# Shaping a minibinder against a YfiR family protein

The target, a YfiR family protein from Pseudomonadota: MKTALIYKLTKFVTWPERSAGMAPMFVLCVMGGEEMHDALQVLENRQVNNRSIRLLFLDSAEQEMEQCQLVYFSRNGRARIATYLGRLRDSATLTVGDAEGFAGDGGMVEITQHGRRLGFDINLSSAKRSGLSLAAPLLDLANIVEAP

The starting minibinder, 76 residues long: MSERARRRFARRLERLLRRKLRRRPGADSPEGRAIALMELYAEVMAEMPPEERPPREDAKEVFREIFHEVMARDEQ

The site includes a hydrophobic patch formed by the target's Leu5, Phe12, Phe120, Pro137, Leu138 and Leu141. Around it lie the target's Lys8, Lys11 and Asp140, and a loop and strand carrying Arg116, Arg117 and Leu118. The binder faces this surface with helices 2 and 3.

Nothing here has been tested at the bench: the structures and all changes in binding are computed predictions. Each design mutates the template, the best binder up to that point, and is compared with it.

## The hydrophobic patch and its borders

What happens with Met38→Glu/Glu69→Ile? The pair is expected to reduce affinity, and no reliable bound arrangement emerges. In the template, binder Met38 nestles among target Phe12, Phe120, Pro137, Leu138 and Leu141, while binder Glu69 has no lasting partner. The cost of burying a carboxylate in that oily patch is the likely cause, though neither mutation is tried alone.

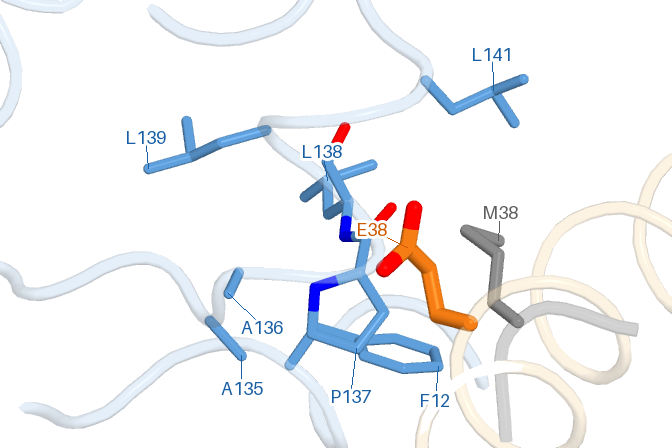
Met38→Glu overlaid on the template's pose near target Phe12, Pro137, Leu138 and Leu141, with the old side chain gray, the new one orange and target residues blue. Throughout, dashed lines are the polar contacts of just the one model drawn; the discussion ignores those that don't recur across predictions.

What does one hydroxyl do in Phe67→Tyr, on helix 3? It is expected to enhance affinity greatly. The ring still rests against target Leu141, and the residue now also hydrogen-bonds to the backbone of target Leu118. Tyrosine appears to suit a spot where a hydrophobic surface meets an available backbone group. This design becomes the template.

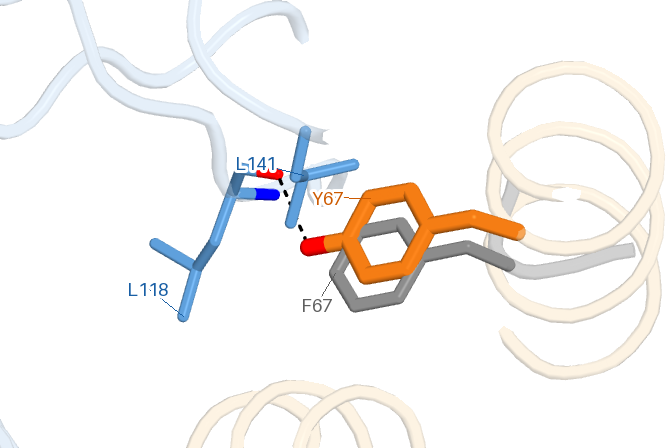
Phe67→Tyr with target Leu118 and Leu141.

How does Glu31→Asp/Glu39→Ile fare on helix 2? Predicted affinity falls sharply. Binder Glu31 lies along target Met1, Leu5 and Leu118 and hydrogen-bonds to the Met1 backbone, whereas the shorter Asp bonds to target Gln113 instead. Ile39 touches target Lys8 but gives up the salt bridge to Lys11. The binder shifts, drawing its Ile35 and Met38 off target Phe12, so either mutation may be disturbing how the helix sits.

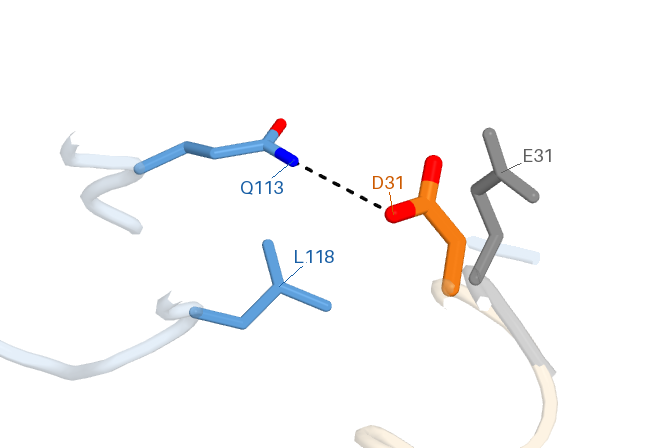
Glu31→Asp with target Gln113 and Leu118, the old binder overlaid on the new pose.

And Met38→Val/Ala42→Leu, which keeps both positions hydrophobic? A large reduction in affinity is expected, with no dependable placement of the binder. Short, branched valine probably cannot reach into the patch as methionine does, and leucine may crowd target Pro137, which Ala42 touches. Hydrophobicity alone seems insufficient without the matching shape.

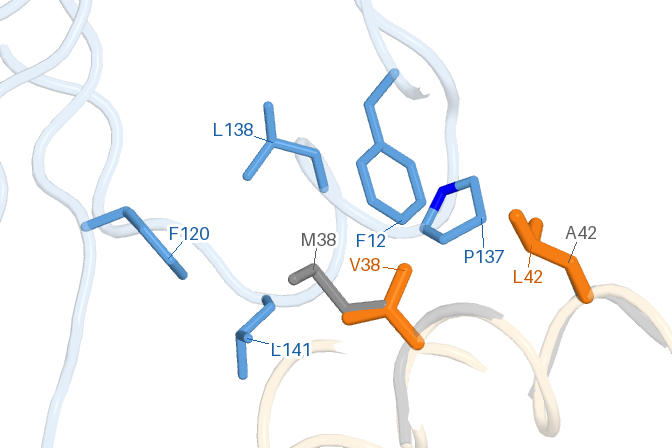
Met38→Val/Ala42→Leu overlaid on the template's pose, with target Phe12, Phe120, Pro137, Leu138 and Leu141.

## Helix 3 and the binder's N-terminus

What comes of rearranging charges with Glu65→Arg/Ala72→Asp? This is expected to enhance affinity. Where Ala72 only grazes target Arg117, Asp72 lies against it and forms a salt bridge. Binder position 65 stays out of contact, so the new charge pair is the more plausible contributor, although it is not isolated. Binder Glu39 also gains a salt bridge to target Lys8. Both mutations enter the template.

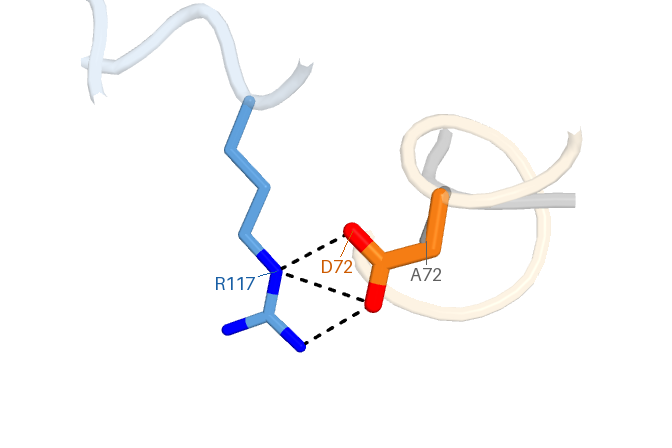
Ala72→Asp with target Arg117.

Does Ser2→Leu, at the binder's N-terminus, make a difference? It is expected to reduce affinity severely. Neither side chain holds on to the target. Elsewhere, binder Met38 leaves target Phe120 and binder Glu39 loses its bridge to target Lys8, but the contacts do not reveal why.

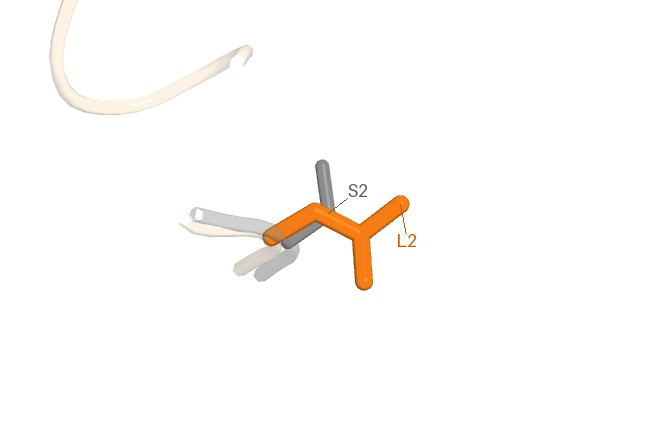
Ser2→Leu, the old binder overlaid on the new pose, with no target residue near enough to draw.

What about Leu37→Met/Phe63→Tyr/Met71→Gln? Modelled affinity improves. Phe63 touches only target Leu141, while Tyr63 also reaches target Pro137 and Asp140 and hydrogen-bonds to the Pro137 backbone. Gln71 stays against target Arg117 and exchanges methionine's nonpolar contact with target Leu118 for a bond to its backbone. Binder position 37 has no steady partner before or after. The new backbone bonds may explain the gain, but the credit belongs to the trio, which is carried into the template.

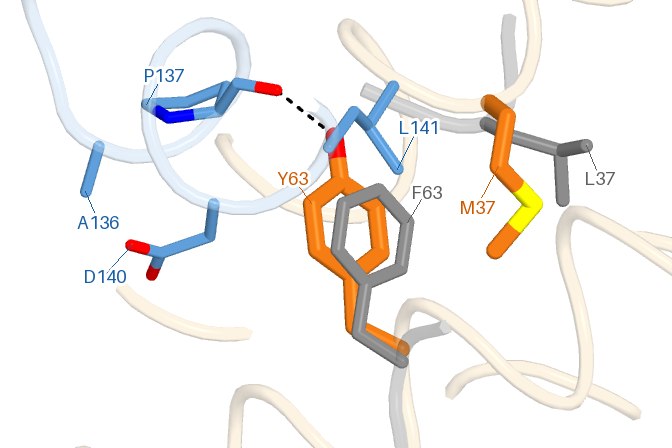
Phe63→Tyr and Leu37→Met with target Ala136, Pro137, Asp140 and Leu141.

## Along helix 2

How does the template respond to Glu31→Leu/Ile35→Glu/Tyr63→Ala? A steep drop in affinity is expected. Leu31 merely brushes target Met1 and Leu118, where Glu31 also covers Lys2 and Leu5. Glu35 keeps target Lys8 but loses the Ala4 and Leu5 contacts that suit isoleucine. Ala63 lacks the ring and hydroxyl that engage target Pro137. With the interface thinned at each position, the blame cannot be assigned to one.

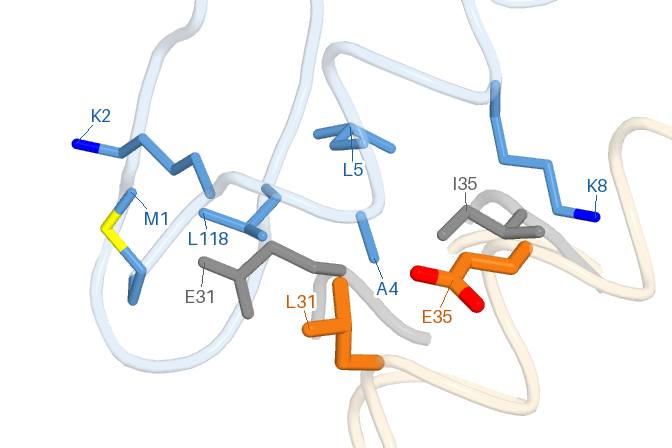
Glu31→Leu and Ile35→Glu with target Met1, Lys2, Ala4, Leu5, Lys8 and Leu118.

What if Leu40→Gly removes a side chain altogether? Affinity is expected to stay about the same. Binder position 40 has no persistent contact with the target in either form. Glycine often destabilizes helices, but no such cost shows here. The template is unchanged.

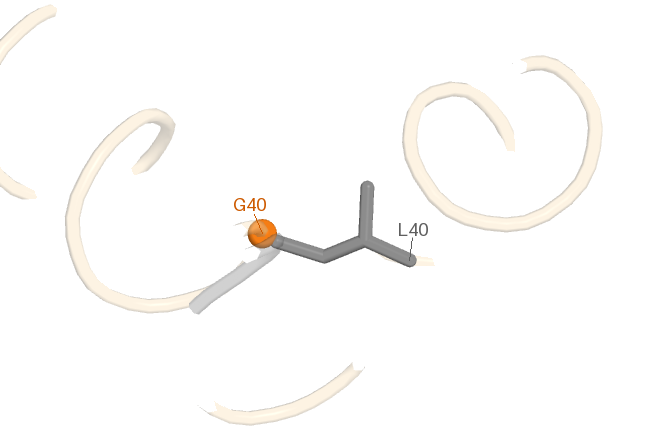
Leu40→Gly, with no target residue near enough to draw.

What do the leucines of Ala34→Leu/Met45→Leu bring? Predicted affinity hardly moves. Ala34 just skims target Leu118, whereas Leu34 meets Leu5, Leu118 and Phe120. Leu45, unlike the methionine, lightly touches target Ala136. However, binder Met38 slips off target Leu141, and binder Arg64 loses its bond to that residue's backbone. Gains and losses may cancel, and neither mutation is kept.

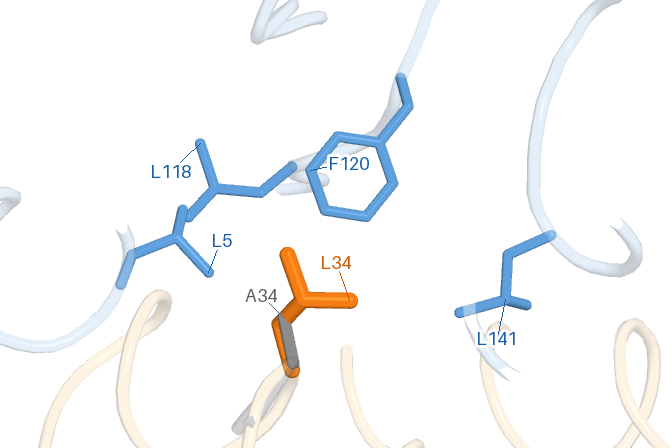
Ala34→Leu with target Leu5, Leu118, Phe120 and Leu141.

## The loops and the rim

Does Arg53→Leu matter, in the loop before helix 3? It is expected to reduce affinity. Neither residue engages the target, yet binder Met38 loses target Pro137 and Leu138 while picking up Phe120. The effect is presumably indirect, and the contacts leave its origin unclear.

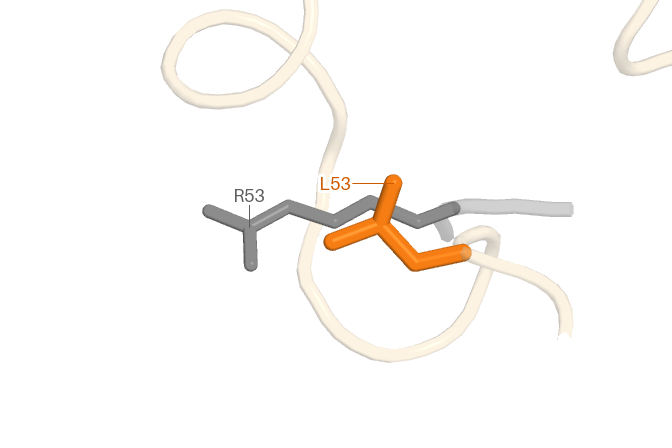
Arg53→Leu, the old binder overlaid on the new pose, with no target residue near enough to draw.

What follows from Asp74→His in the binder's tail? Expected affinity drops substantially. Asp74 forms a salt bridge with target Arg116, while the largely neutral histidine finds no stable partner. Binder Glu31 also rearranges, and binder Met38 leaves target Pro137. The acidic tail may help hold the whole binder in register.

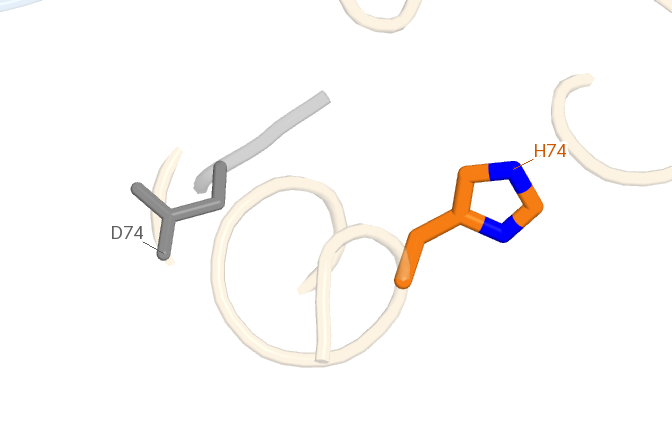
Asp74→His, the old binder overlaid on the new pose, with no target residue near enough to draw.

How does Glu31→Asn/Glu39→Arg/Lys60→Arg turn out? It is expected to reduce affinity greatly, and the binder's position becomes uncertain. Arg39 puts a positive charge where glutamate pairs with target Lys8, and Asn31 shortens a side chain that spans target Met1, Lys2, Leu5 and Leu118. Either could be costly. The mutation at 60, beside target Asp140, preserves charge, but its share is unknown.

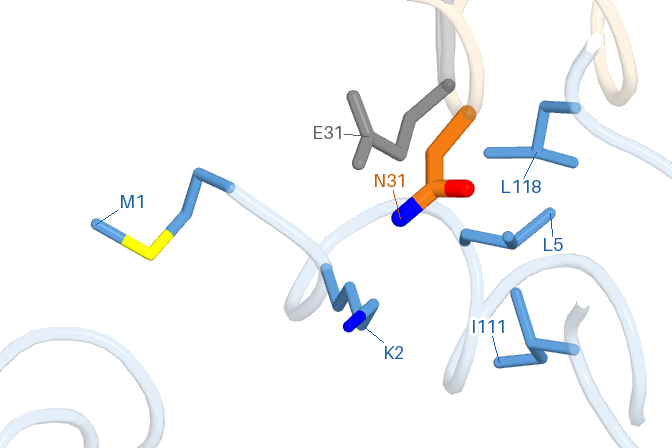
Glu31→Asn overlaid on the template's pose, with target Met1, Lys2, Leu5 and Leu118.

What of Arg8→Ala/Ala27→Pro, in helix 1 and the loop after it? A large loss of affinity is predicted, again without a trustworthy pose. Neither binder position has a lasting target contact, so the interface offers no explanation. Proline might constrain the approach to helix 2, or the arginine might support the fold.

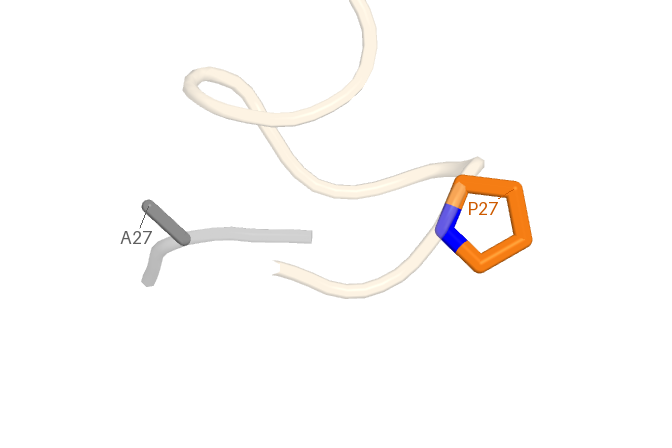
Ala27→Pro overlaid on the template's pose, with no target residue near enough to draw.

Where does Pro30→Thr/His68→Trp lead? Modelled affinity declines. Thr30 retains proline's contact with target Leu118 and adds Arg116, and Trp68 lies against target Arg117 as histidine does. Nearby, though, binder Gln71 loses its hydrogen bond to the target Leu118 backbone, and the backbone of binder Asp72 loses its bond to target Arg116. The larger ring may nudge helix 3 away, though Thr30 could also contribute.

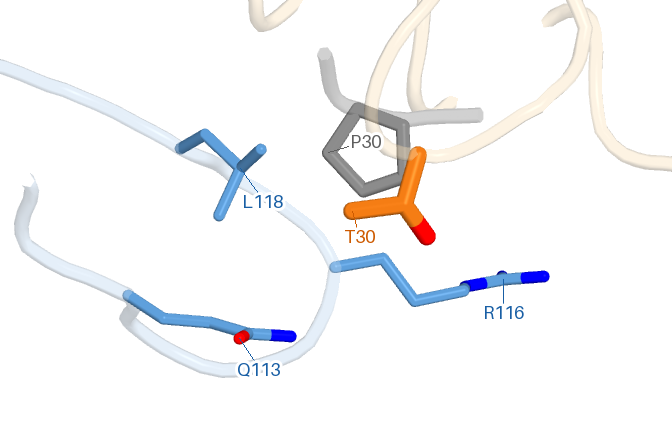
Pro30→Thr with target Gln113, Arg116 and Leu118.

What happens when Leu34 has a different companion, in Met1→Gly/Ala34→Leu? This combination is expected to reduce affinity. Binder position 1 stays clear of the target. Leu34 reaches target Leu5 and Phe120, but binder Met38 again leaves target Leu141, and binder Glu31 leaves target Leu5. Leucine may be displacing its neighbors, but since the earlier pairing is neutral, it cannot simply be blamed for this loss.

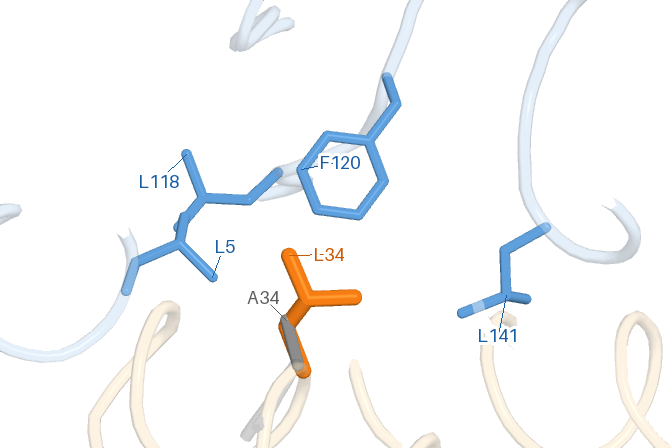
Ala34→Leu with target Leu5, Leu118, Phe120 and Leu141.

## The aromatic face of helix 3

What is the effect of Ala42→Arg/Tyr63→Gln/Tyr67→Arg? Affinity is expected to fall steeply. Arg42 presses more closely than alanine on target Phe12 and Pro137 and bonds to the target Lys11 backbone. Gln63 bonds to the backbone of target Asp140 instead of Pro137. Arg67 abandons target Leu118 and Leu141 and sits near the like charge of target Arg117. The new bonds probably cannot offset that repulsion and the missing rings.

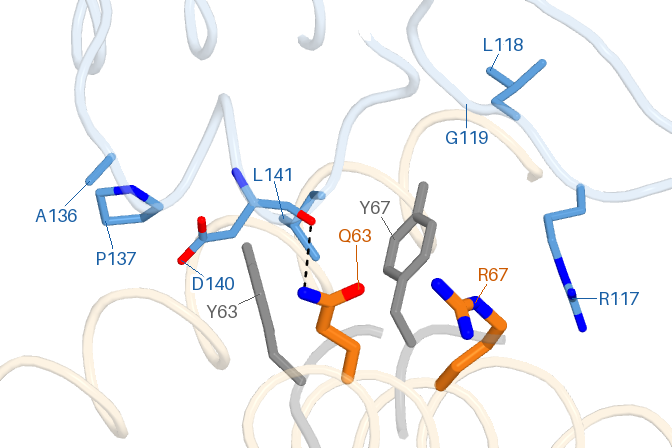
Tyr63→Gln and Tyr67→Arg with target Arg117, Leu118, Pro137, Asp140 and Leu141.

And Tyr63→Glu by itself? It is expected to reduce affinity heavily. Glu63 still touches target Leu141 and forms a salt bridge with target Arg117, but lets go of Pro137 and Asp140. The binder shifts, and its Met38 loses target Pro137, Leu138 and Leu141. This suggests that the tyrosine helps seat the binder, and that a salt bridge is a poor trade for it.

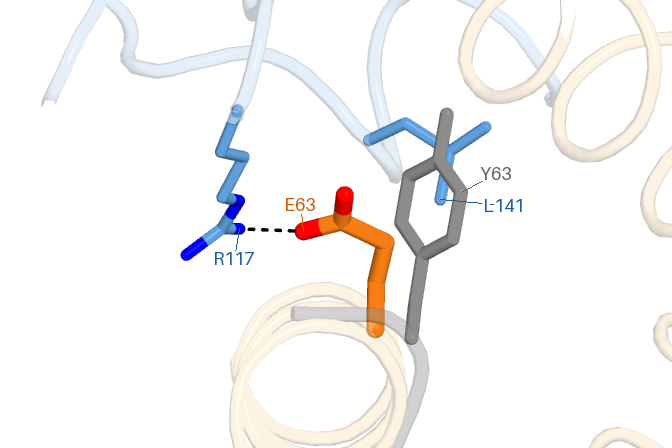
Tyr63→Glu with target Arg117 and Leu141, the old binder overlaid on the new pose.

## What the target wants

The best design carries Leu37→Met/Phe63→Tyr/Glu65→Arg/Phe67→Tyr/Met71→Gln/Ala72→Asp. Its interface is modelled with confidence, and it is expected to bind far more tightly than the starting binder.

Its sequence: MSERARRRFARRLERLLRRKLRRRPGADSPEGRAIAMMELYAEVMAEMPPEERPPREDAKEVYRRIYHEVQDRDEQ

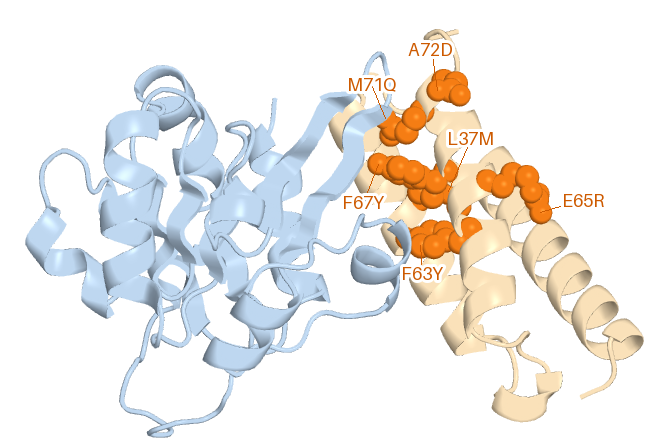
The whole final complex, with the target pale blue, the binder pale orange and side chains that differ from the start as orange spheres.

The predictions favor a hydrophobic center edged with hydrogen bonds to the target's backbone. On binder helix 2, that means a long, flexible Met38 in the patch around target Phe12 and Leu138, nonpolar Ile35 against target Leu5, and a full-length Glu31 near the target's N-terminus. On helix 3, tyrosines at 63 and 67 rest on target Leu141 while bonding to the backbones of target Pro137 and Leu118. Binder Gln71 and Arg64 add further backbone bonds.

At the rim, they favor complementary charge: binder Glu39, Asp72 and Asp74 pair with target Lys8, Arg117 and Arg116, respectively, and binder Arg56 pairs with target Asp140. The evidence is clearest for Tyr63, Tyr67 and Asp74, each probed by a single mutation.

The predictions argue against a charged or short side chain at binder position 38, positive charges facing target Lys8 or Arg117, and extra contacts that come at the expense of the central ones. Even binder positions away from the target, such as Ser2 and Arg53, are not automatically safe to change.